# Minibinder substitutions against mouse C1q subunit B

The target was the C1q domain of complement C1q subcomponent subunit B from Mus musculus.

Target sequence: GATQKVAFSALRTINSPLRPNQVIRFEKVITNANENYEPRNGKFTCKVPGLYYFTYHASSRGNLCVNLVRGRDRDSMQKVVTFCDYAQNTFQVTTGGVVLKLEQEEVVHLQATDKNSLLGIEGANSIFTGFLLFPDMDA

Starting binder sequence: MSEKDRKRLYKALDQLVFDFQQLAEDDDIDVDKINTPETIREFLDAVEKALDEYLDEAKREGDEKDIEAIRYQQRLARRIREILEQ

The two are predicted to dock like this:
């Protein structure tokens, strides 16, 4: 409808090991308006073209680099931003964010790297958030 | 099966399907069709066999990240089977 409530925030509370280039799954939904985010696979799919804000806050005890990627399918995913924090045996929170203009059916997710000391437990939250700022007026 | 155990089962199953899809690069697995004890057992049998083969390969290549991920998936499969069988 004319009022599109596109917003999600999801936590990662799982401890399964991450492999380089893997989608980082945030499975515990706090908010998932319009259900554009799929917690079973960690991917946001754009249904309303427009400008979106994405951010994440990732708890870590070690070296962590996280890619935010966009594309239409597995073979077309492109890295948009990468944020890294390098620490030796210290607790830290790494964060990143970006505004993206998305077309319908574009996918956004976070992607692991070889620096992947990401925590997913209660009390050391990692969260992925996105929402629609402005829908396209030309659609 | 208690409601609590059922929630634990499907949470673990969702995670195993996702992790295995990433490892095997198999986008065709439909988690919505793995929804009865019989289909879960069939899935677990197939995954455990594949994980044994992947583990052997990862050990030969010395791929520590893959070894860790594969062993975690093996533990998930055992946990799912334990819940399923009481």
């Amino acid at each position: 409808g004319a009022t599109q409530k596109v917003a999600f925030s999801a936590l990662r509370t799982i401890n399964s090991p991450l492999r380089p280039n893997q989608v980082i799954r945030f499975e515990k939904v706090i908010t998932n308006a319009n259900e554009n985010y799929e917690p079973r696979n960690g991917k946001f799919t754009c249904k309303v073209p427009g400008l979106y804000y994405f951010t994440y806050h990732a708890s870590s005890r070690g070296n962590l680099c996280v890619n935010l990627v966009r594309g239409r399918d597995r073979d077309s995913m492109q890295k948009v931003v990468t944020f890294c924090d390098y620490a030796q045996n210290t607790f830290q929170v790494t964060t990143g964010g970006v505004v993206l203009k998305l077309e319908q059916e574009e996918v956004v997710h976070l992607q692991a790297t070889d620096k992947n000391s990401l925590l997913g437990i209660e009390g050391a939250n990692s969260i992925f958030t996105g929402f629609l700022l402005f829908p396209d007026m030309d659609a | 099966m208690s409601e609590k155990d059922r929630k634990r089962l499907y949470k673990a199953l969702d995670q195993l399907v996702f992790d295995f899809q990433q490892l095997a690069e198999d986008d065709d697995i439909d988690v919505d069709k793995i929804n009865t004890p019989e289909t879960i057992r069939e899935f677990l049998d197939a995954v455990e066999k594949a994980l044994d083969e992947y583990l052997d390969e990862a050990k030969r290549e010395g791929d520590e990240k893959d070894i860790e991920a594969i062993r975690y998936q093996q533990r998930l499969a055992r946990r799912i089977r334990e819940i399923l069988e009481q």

All structures and binding outcomes here were computed, with no experimental measurements behind them.

## Gln15 to Glu, Val31 to Ile, Glu68 to Ala

In the starting binder, the initial reference, Gln15 lay against target Ile14 and Ser16 and hydrogen-bonded to Ser16 and Arg25. Binder Val31 touched target Arg40, and Glu68 touched target Pro17. Together, the substitutions left predicted affinity about as it was.

Glu15 kept the Ile14 contact and Ser16 hydrogen bond but lost target Arg25, which paired with binder Asp14, perhaps compensating. Ile31 still touched target Arg40, while Ala68 only grazed Pro17.

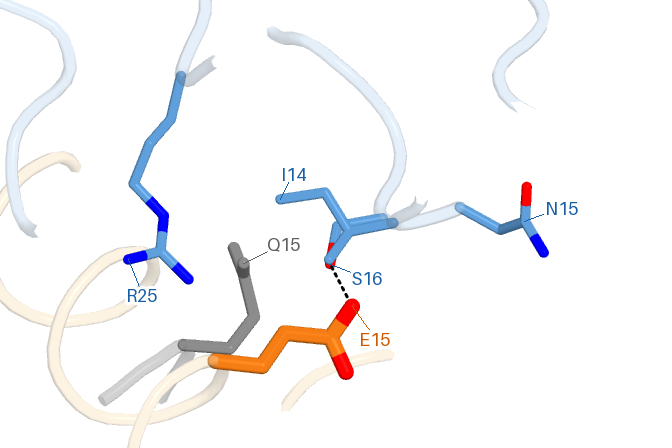
Gln15 to Glu, with the old side chain gray, the new one orange, and target Ile14, Asn15, Ser16 and Arg25 blue. Each close-up shows one of several predicted models, with close polar atoms joined by dashes; the text counts only contacts that most of the models share.

## Asp63 to Asn

Binder Asp63 sat in a loop without lasting target contact. The substitution was predicted to be inconsequential, and the reference stood. Asn63 also stayed off the target, suggesting that this charge mattered little.

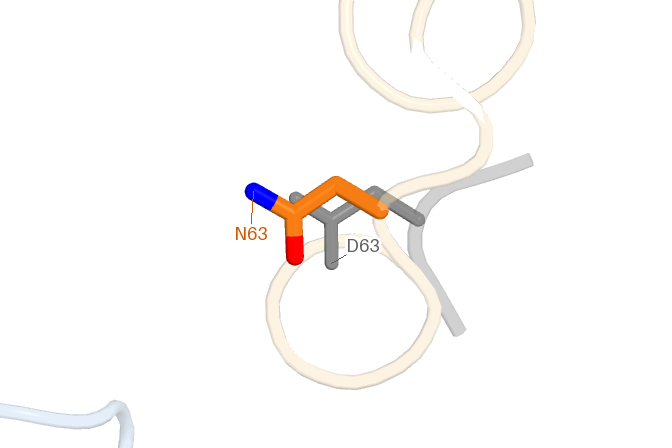
Asp63 to Asn, with no target residue near enough to draw.

## Glu68 to His, Ala69 to His, Tyr72 to Asn

On binder helix 3, Glu68 touched target Pro17, Ala69 met target Arg19, and Tyr72 lay along target Asn15, Ser16 and Pro17. The variant was predicted to bind far less strongly than the reference and was dropped.

It could not be placed reliably on the target. Crowding at position 69 or loss of the tyrosine ring could have been responsible, but neither was tested alone.

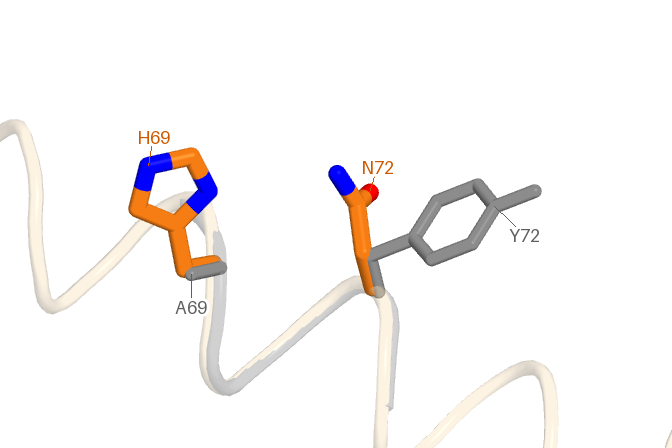
Tyr72 to Asn and Ala69 to His, with the old binder overlaid on the new pose and no target residue within drawing range.

## Gln15 to Glu, Asp32 to Trp, Lys65 to Gln

Binder Gln15 hydrogen-bonded to target Ser16 and Arg25, loop residue Asp32 formed a salt bridge with target Arg40, and Lys65 hydrogen-bonded to target Asn116. With these substitutions, the binder was expected to bind less tightly, so none was kept.

Glu15 retained only target Ile14, and Trp32 made no stable contact. Gln65 reached target Pro20 and the Asp114 backbone, while binder Asp14 again paired with target Arg25. Since Glu15 had been tolerated earlier, the lost Asp32 salt bridge was a plausible but unproven cause.

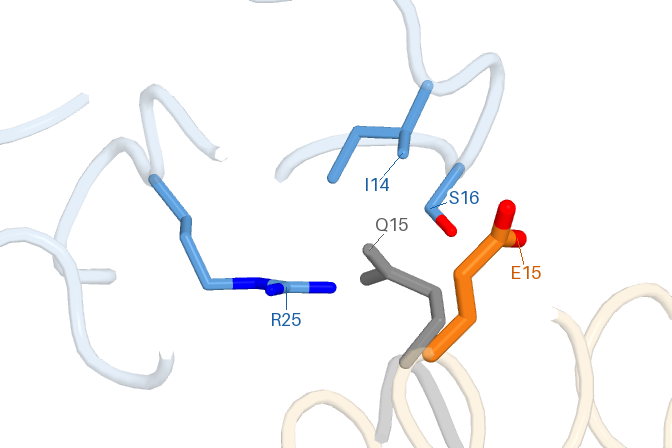
Gln15 to Glu, with target Ile14, Ser16 and Arg25.

## Phe18 to Asn, Glu57 to Lys, Lys65 to Phe

Phe18, on binder helix 1, rested against target Val23, Arg25 and Asn41. Glu57, on helix 2, had no regular target partner, and Lys65 bonded to target Asn116. Predicted affinity was greatly diminished versus the reference, which stayed in place.

No dependable bound arrangement emerged. Replacing a well-packed aromatic ring with a small polar amide seemed the likeliest cause, although the substitutions were not separated.

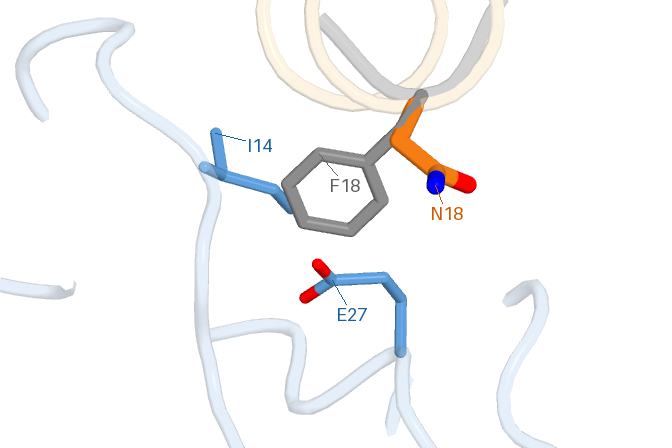
Phe18 to Asn, with the old binder overlaid on the new pose and target Ile14 and Glu27 drawn.

## Asp19 to Ser

Asp19, on binder helix 1, only brushed target Ser16 and Gln22. The substitution pushed predicted binding sharply downward and was discarded.

The binder's position became uncertain, which such light contacts did not explain. The carboxylate may have complemented the nearby target arginines at longer range.

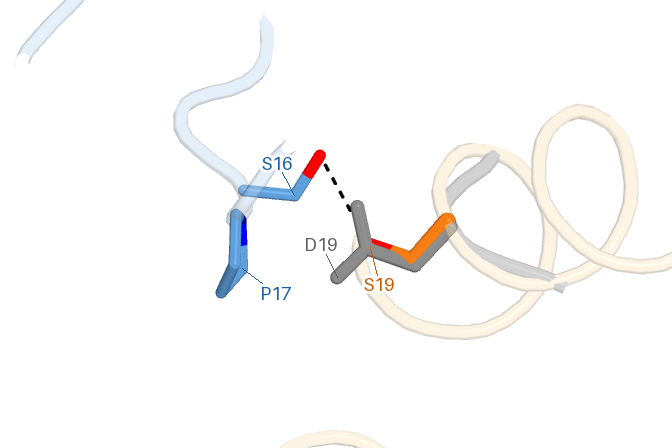
Asp19 to Ser, with the old binder overlaid on the new pose and target Ser16 and Pro17 drawn.

## Phe18 to Glu, Asp19 to Ser, Asp66 to Arg

Binder Phe18 covered target Val23, Arg25 and Asn41, Asp19 grazed target Ser16 and Gln22, and Asp66 formed a salt bridge with target Arg19. The substitutions greatly weakened predicted affinity and were not carried forward.

The modelled complex was too uncertain to interpret. Ser19 alone had already caused a large loss, so any added cost of removing the ring or facing target Arg19 with another arginine remained unknown.

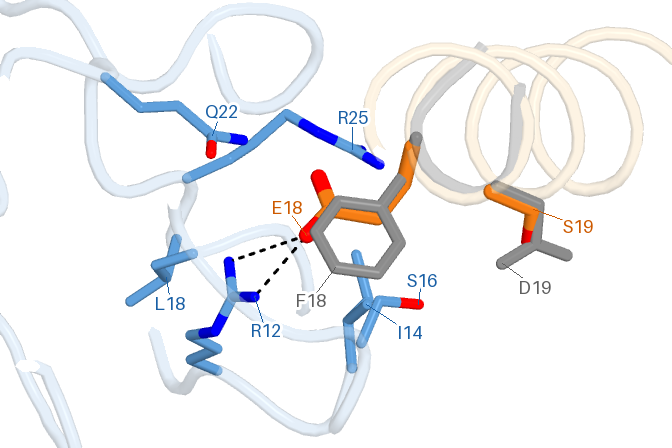
Phe18 to Glu and Asp19 to Ser, with the old binder overlaid on the new pose beside target Arg12, Ile14, Ser16, Leu18, Gln22 and Arg25.

## Arg6 to Glu, Arg8 to Glu, Lys65 to Tyr

Arg6 and Arg8, on binder helix 1, made no persistent target contact, while Lys65, on helix 3, hydrogen-bonded to target Asn116. The computed verdict was beneficial, and this variant became the reference.

Tyr65 lay against target Pro20 and Asp114 and hydrogen-bonded to the Asp114 backbone. Aromatic rings pack well on proline, and the glutamates, though not in contact, may have suited the arginine-rich site. The gain could not be assigned to any one substitution.

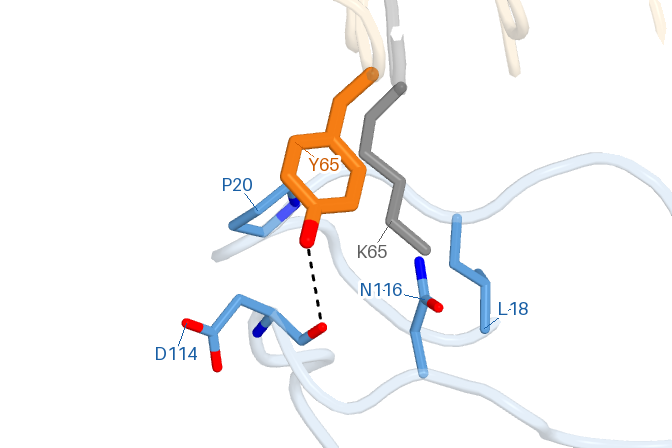
Lys65 to Tyr, with target Leu18, Pro20, Asp114 and Asn116.

## Asp14 to Glu, Tyr65 to Lys, Gln73 to Met

In the new reference, binder Asp14 formed a salt bridge with target Arg40, Tyr65 met target Pro20 and Asp114, and Gln73 had no consistent contact. The variant was predicted to bind about as strongly as the reference, which was retained.

Glu14 paired with target Arg25 while touching Arg40, and Lys65 touched target Pro20 and bonded to Asn116. Binder Gln22 and Leu23 lost contact with target Arg19. Tyrosine thus appeared dispensable at position 65, at least in this combination.

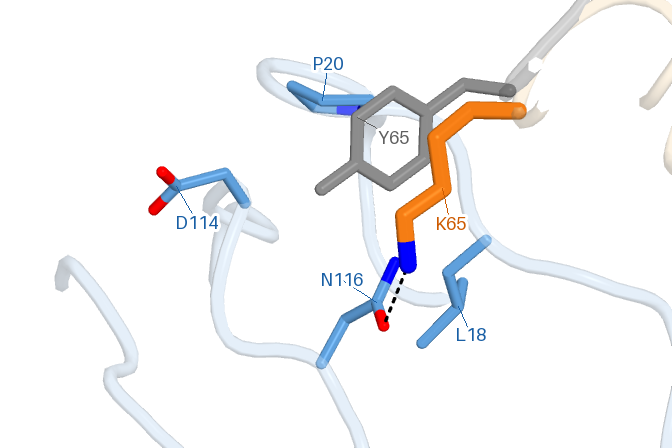
Tyr65 to Lys, with target Leu18, Pro20, Asp114 and Asn116.

## Glu57 to Lys, Asp63 to Asn, Glu85 to Arg

These binder residues sat in helix 2, a loop and helix 3, respectively, all without sustained target contact. With the substitutions, the binder was expected to bind more tightly, and it became the reference.

The new side chains also stayed off the target, although binder Asp19 gained a hydrogen bond to target Ser16. The effect was presumably indirect. Because net charge moved in the positive direction, a simple preference for more acidic binders looked unlikely.

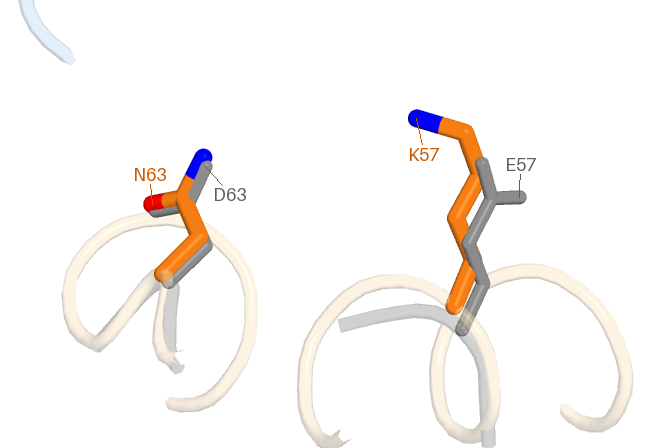
Glu57 to Lys and Asp63 to Asn, with no target residue near enough to draw.

## Gln73 to Met

Gln73, on binder helix 3, had no stable target partner. Predicted affinity was essentially retained, and the reference did not change.

Met73 found no partner either. Binder Asp14 lost its salt bridge to target Arg40, and target Ser16 lost its Gln15 packing and Asp19 hydrogen bond, suggesting that these interactions were not decisive.

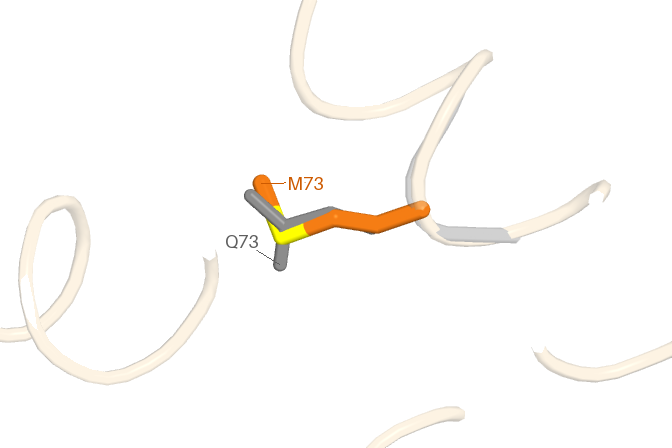
Gln73 to Met, with no target residue within drawing range.

## Glu25 to Gly, Val31 to Ile, Glu68 to Ala

Binder loop residue Glu25 skimmed target Arg74, Val31 touched target Arg40, and Glu68 touched target Pro17. The substitutions barely moved predicted binding and were not adopted.

Gly25 made a backbone hydrogen bond to target Arg74, and Ile31 and Ala68 kept their predecessors' contacts. Target Ser16 again lost its Gln15 packing and Asp19 bond. As in the first variant, positions 31 and 68 seemed tolerant of these replacements.

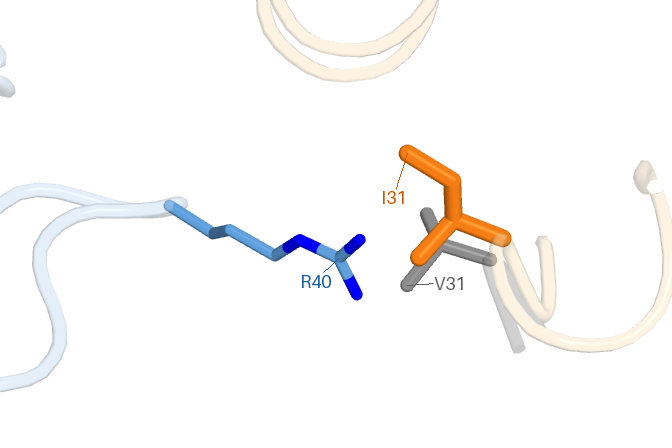
Val31 to Ile, with target Arg40.

## Phe18 to His

Binder Phe18 still rested on target Val23, Arg25 and Asn41. The substitution weakened predicted affinity, so phenylalanine stayed.

His18 touched target Arg25 and Arg40 and hydrogen-bonded to the Arg40 backbone, but left Val23 and Asn41. Binder Asp14 switched from target Arg40 to Arg25, Gln15 lost its Arg25 bond, and binder Lys11 reached the target Thr13 backbone. The new polar contacts apparently could not replace the packing of a larger, more hydrophobic ring, consistent with the variants carrying Asn18 and Glu18.

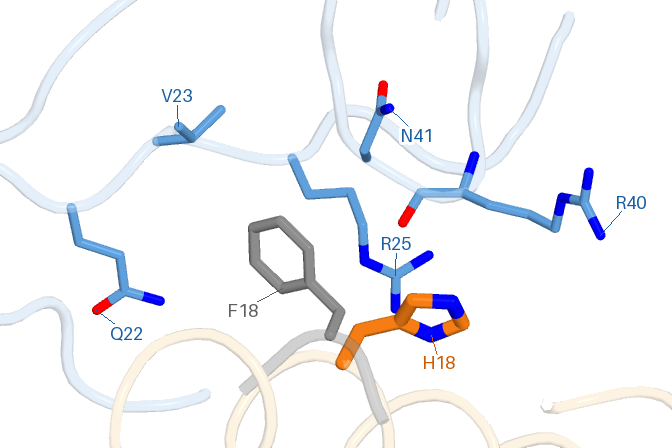
Phe18 to His, with target Gln22, Val23, Arg25, Arg40 and Asn41.

## Gln22 to Glu

Binder Gln22, on helix 1, lay against target Gln22 and Val23, hydrogen-bonded to the Val23 backbone, and used its own backbone to bond to target Arg19. The substitution was predicted to be beneficial and entered the reference.

Glu22 preserved those contacts and added a salt bridge to target Arg74, against which binder Glu25 now settled. Binder Asp19 lost its bond to target Ser16. Glutamate probably helped by supplying a complementary charge with almost no change in shape.

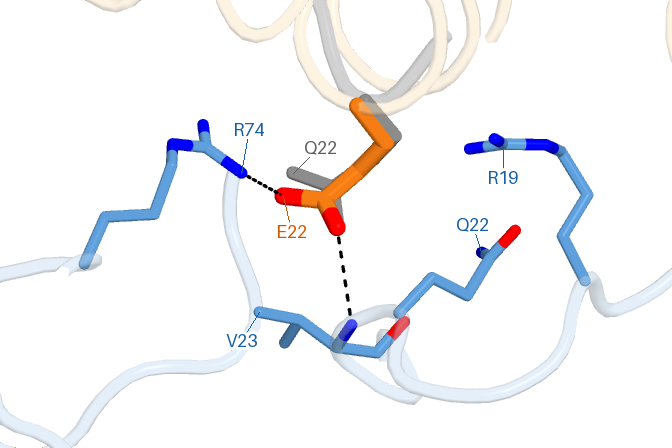
Binder Gln22 to Glu, with target Arg19, Gln22, Val23 and Arg74.

## The resulting design

The Glu22 variant was the best overall and was predicted to bind far better than the start. It also carried Glu6, Glu8, Lys57, Asn63, Tyr65 and Arg85.

Final sequence: MSEKDEKELYKALDQLVFDFQELAEDDDIDVDKINTPETIREFLDAVEKALDEYLDKAKREGNEYDIEAIRYQQRLARRIREILRQ

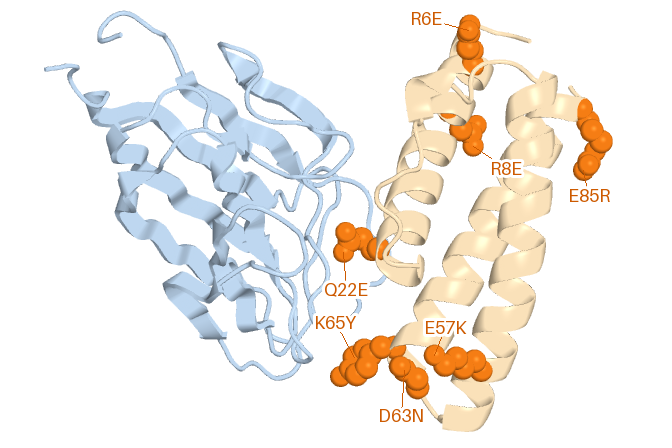
The final complex, with the target pale blue, the binder pale orange, and side chains differing from the start as orange spheres.

## What the predictions favored

The predictions favored acidic side chains facing the arginines of the target's loops: binder Glu22 and Asp27 at Arg74, Asp14 and Asp32 at Arg40, and Asp66 at Arg19. Placement seemed to matter more than net charge, and binder Asp19 was strongly preferred to serine despite its sparse contacts.

They also favored a hydrophobic aromatic ring at binder position 18, against target Val23, Arg25 and Asn41. Binder Gln15 supplied hydrogen bonds, Leu23 and the small Ala69 met target Arg19, and Tyr72 and Tyr65 covered target Pro17 and Pro20, respectively, though none of these was tested alone. Positions 31, 63, 68 and 73 tolerated some change.

The clearest substitutions to avoid were Asp19 to Ser and a smaller, more polar residue for Phe18. On weaker evidence from combined substitutions, the predictions also disfavored removing the charge of Asp32, reversing that of Asp66, enlarging Ala69 or losing the Tyr72 ring.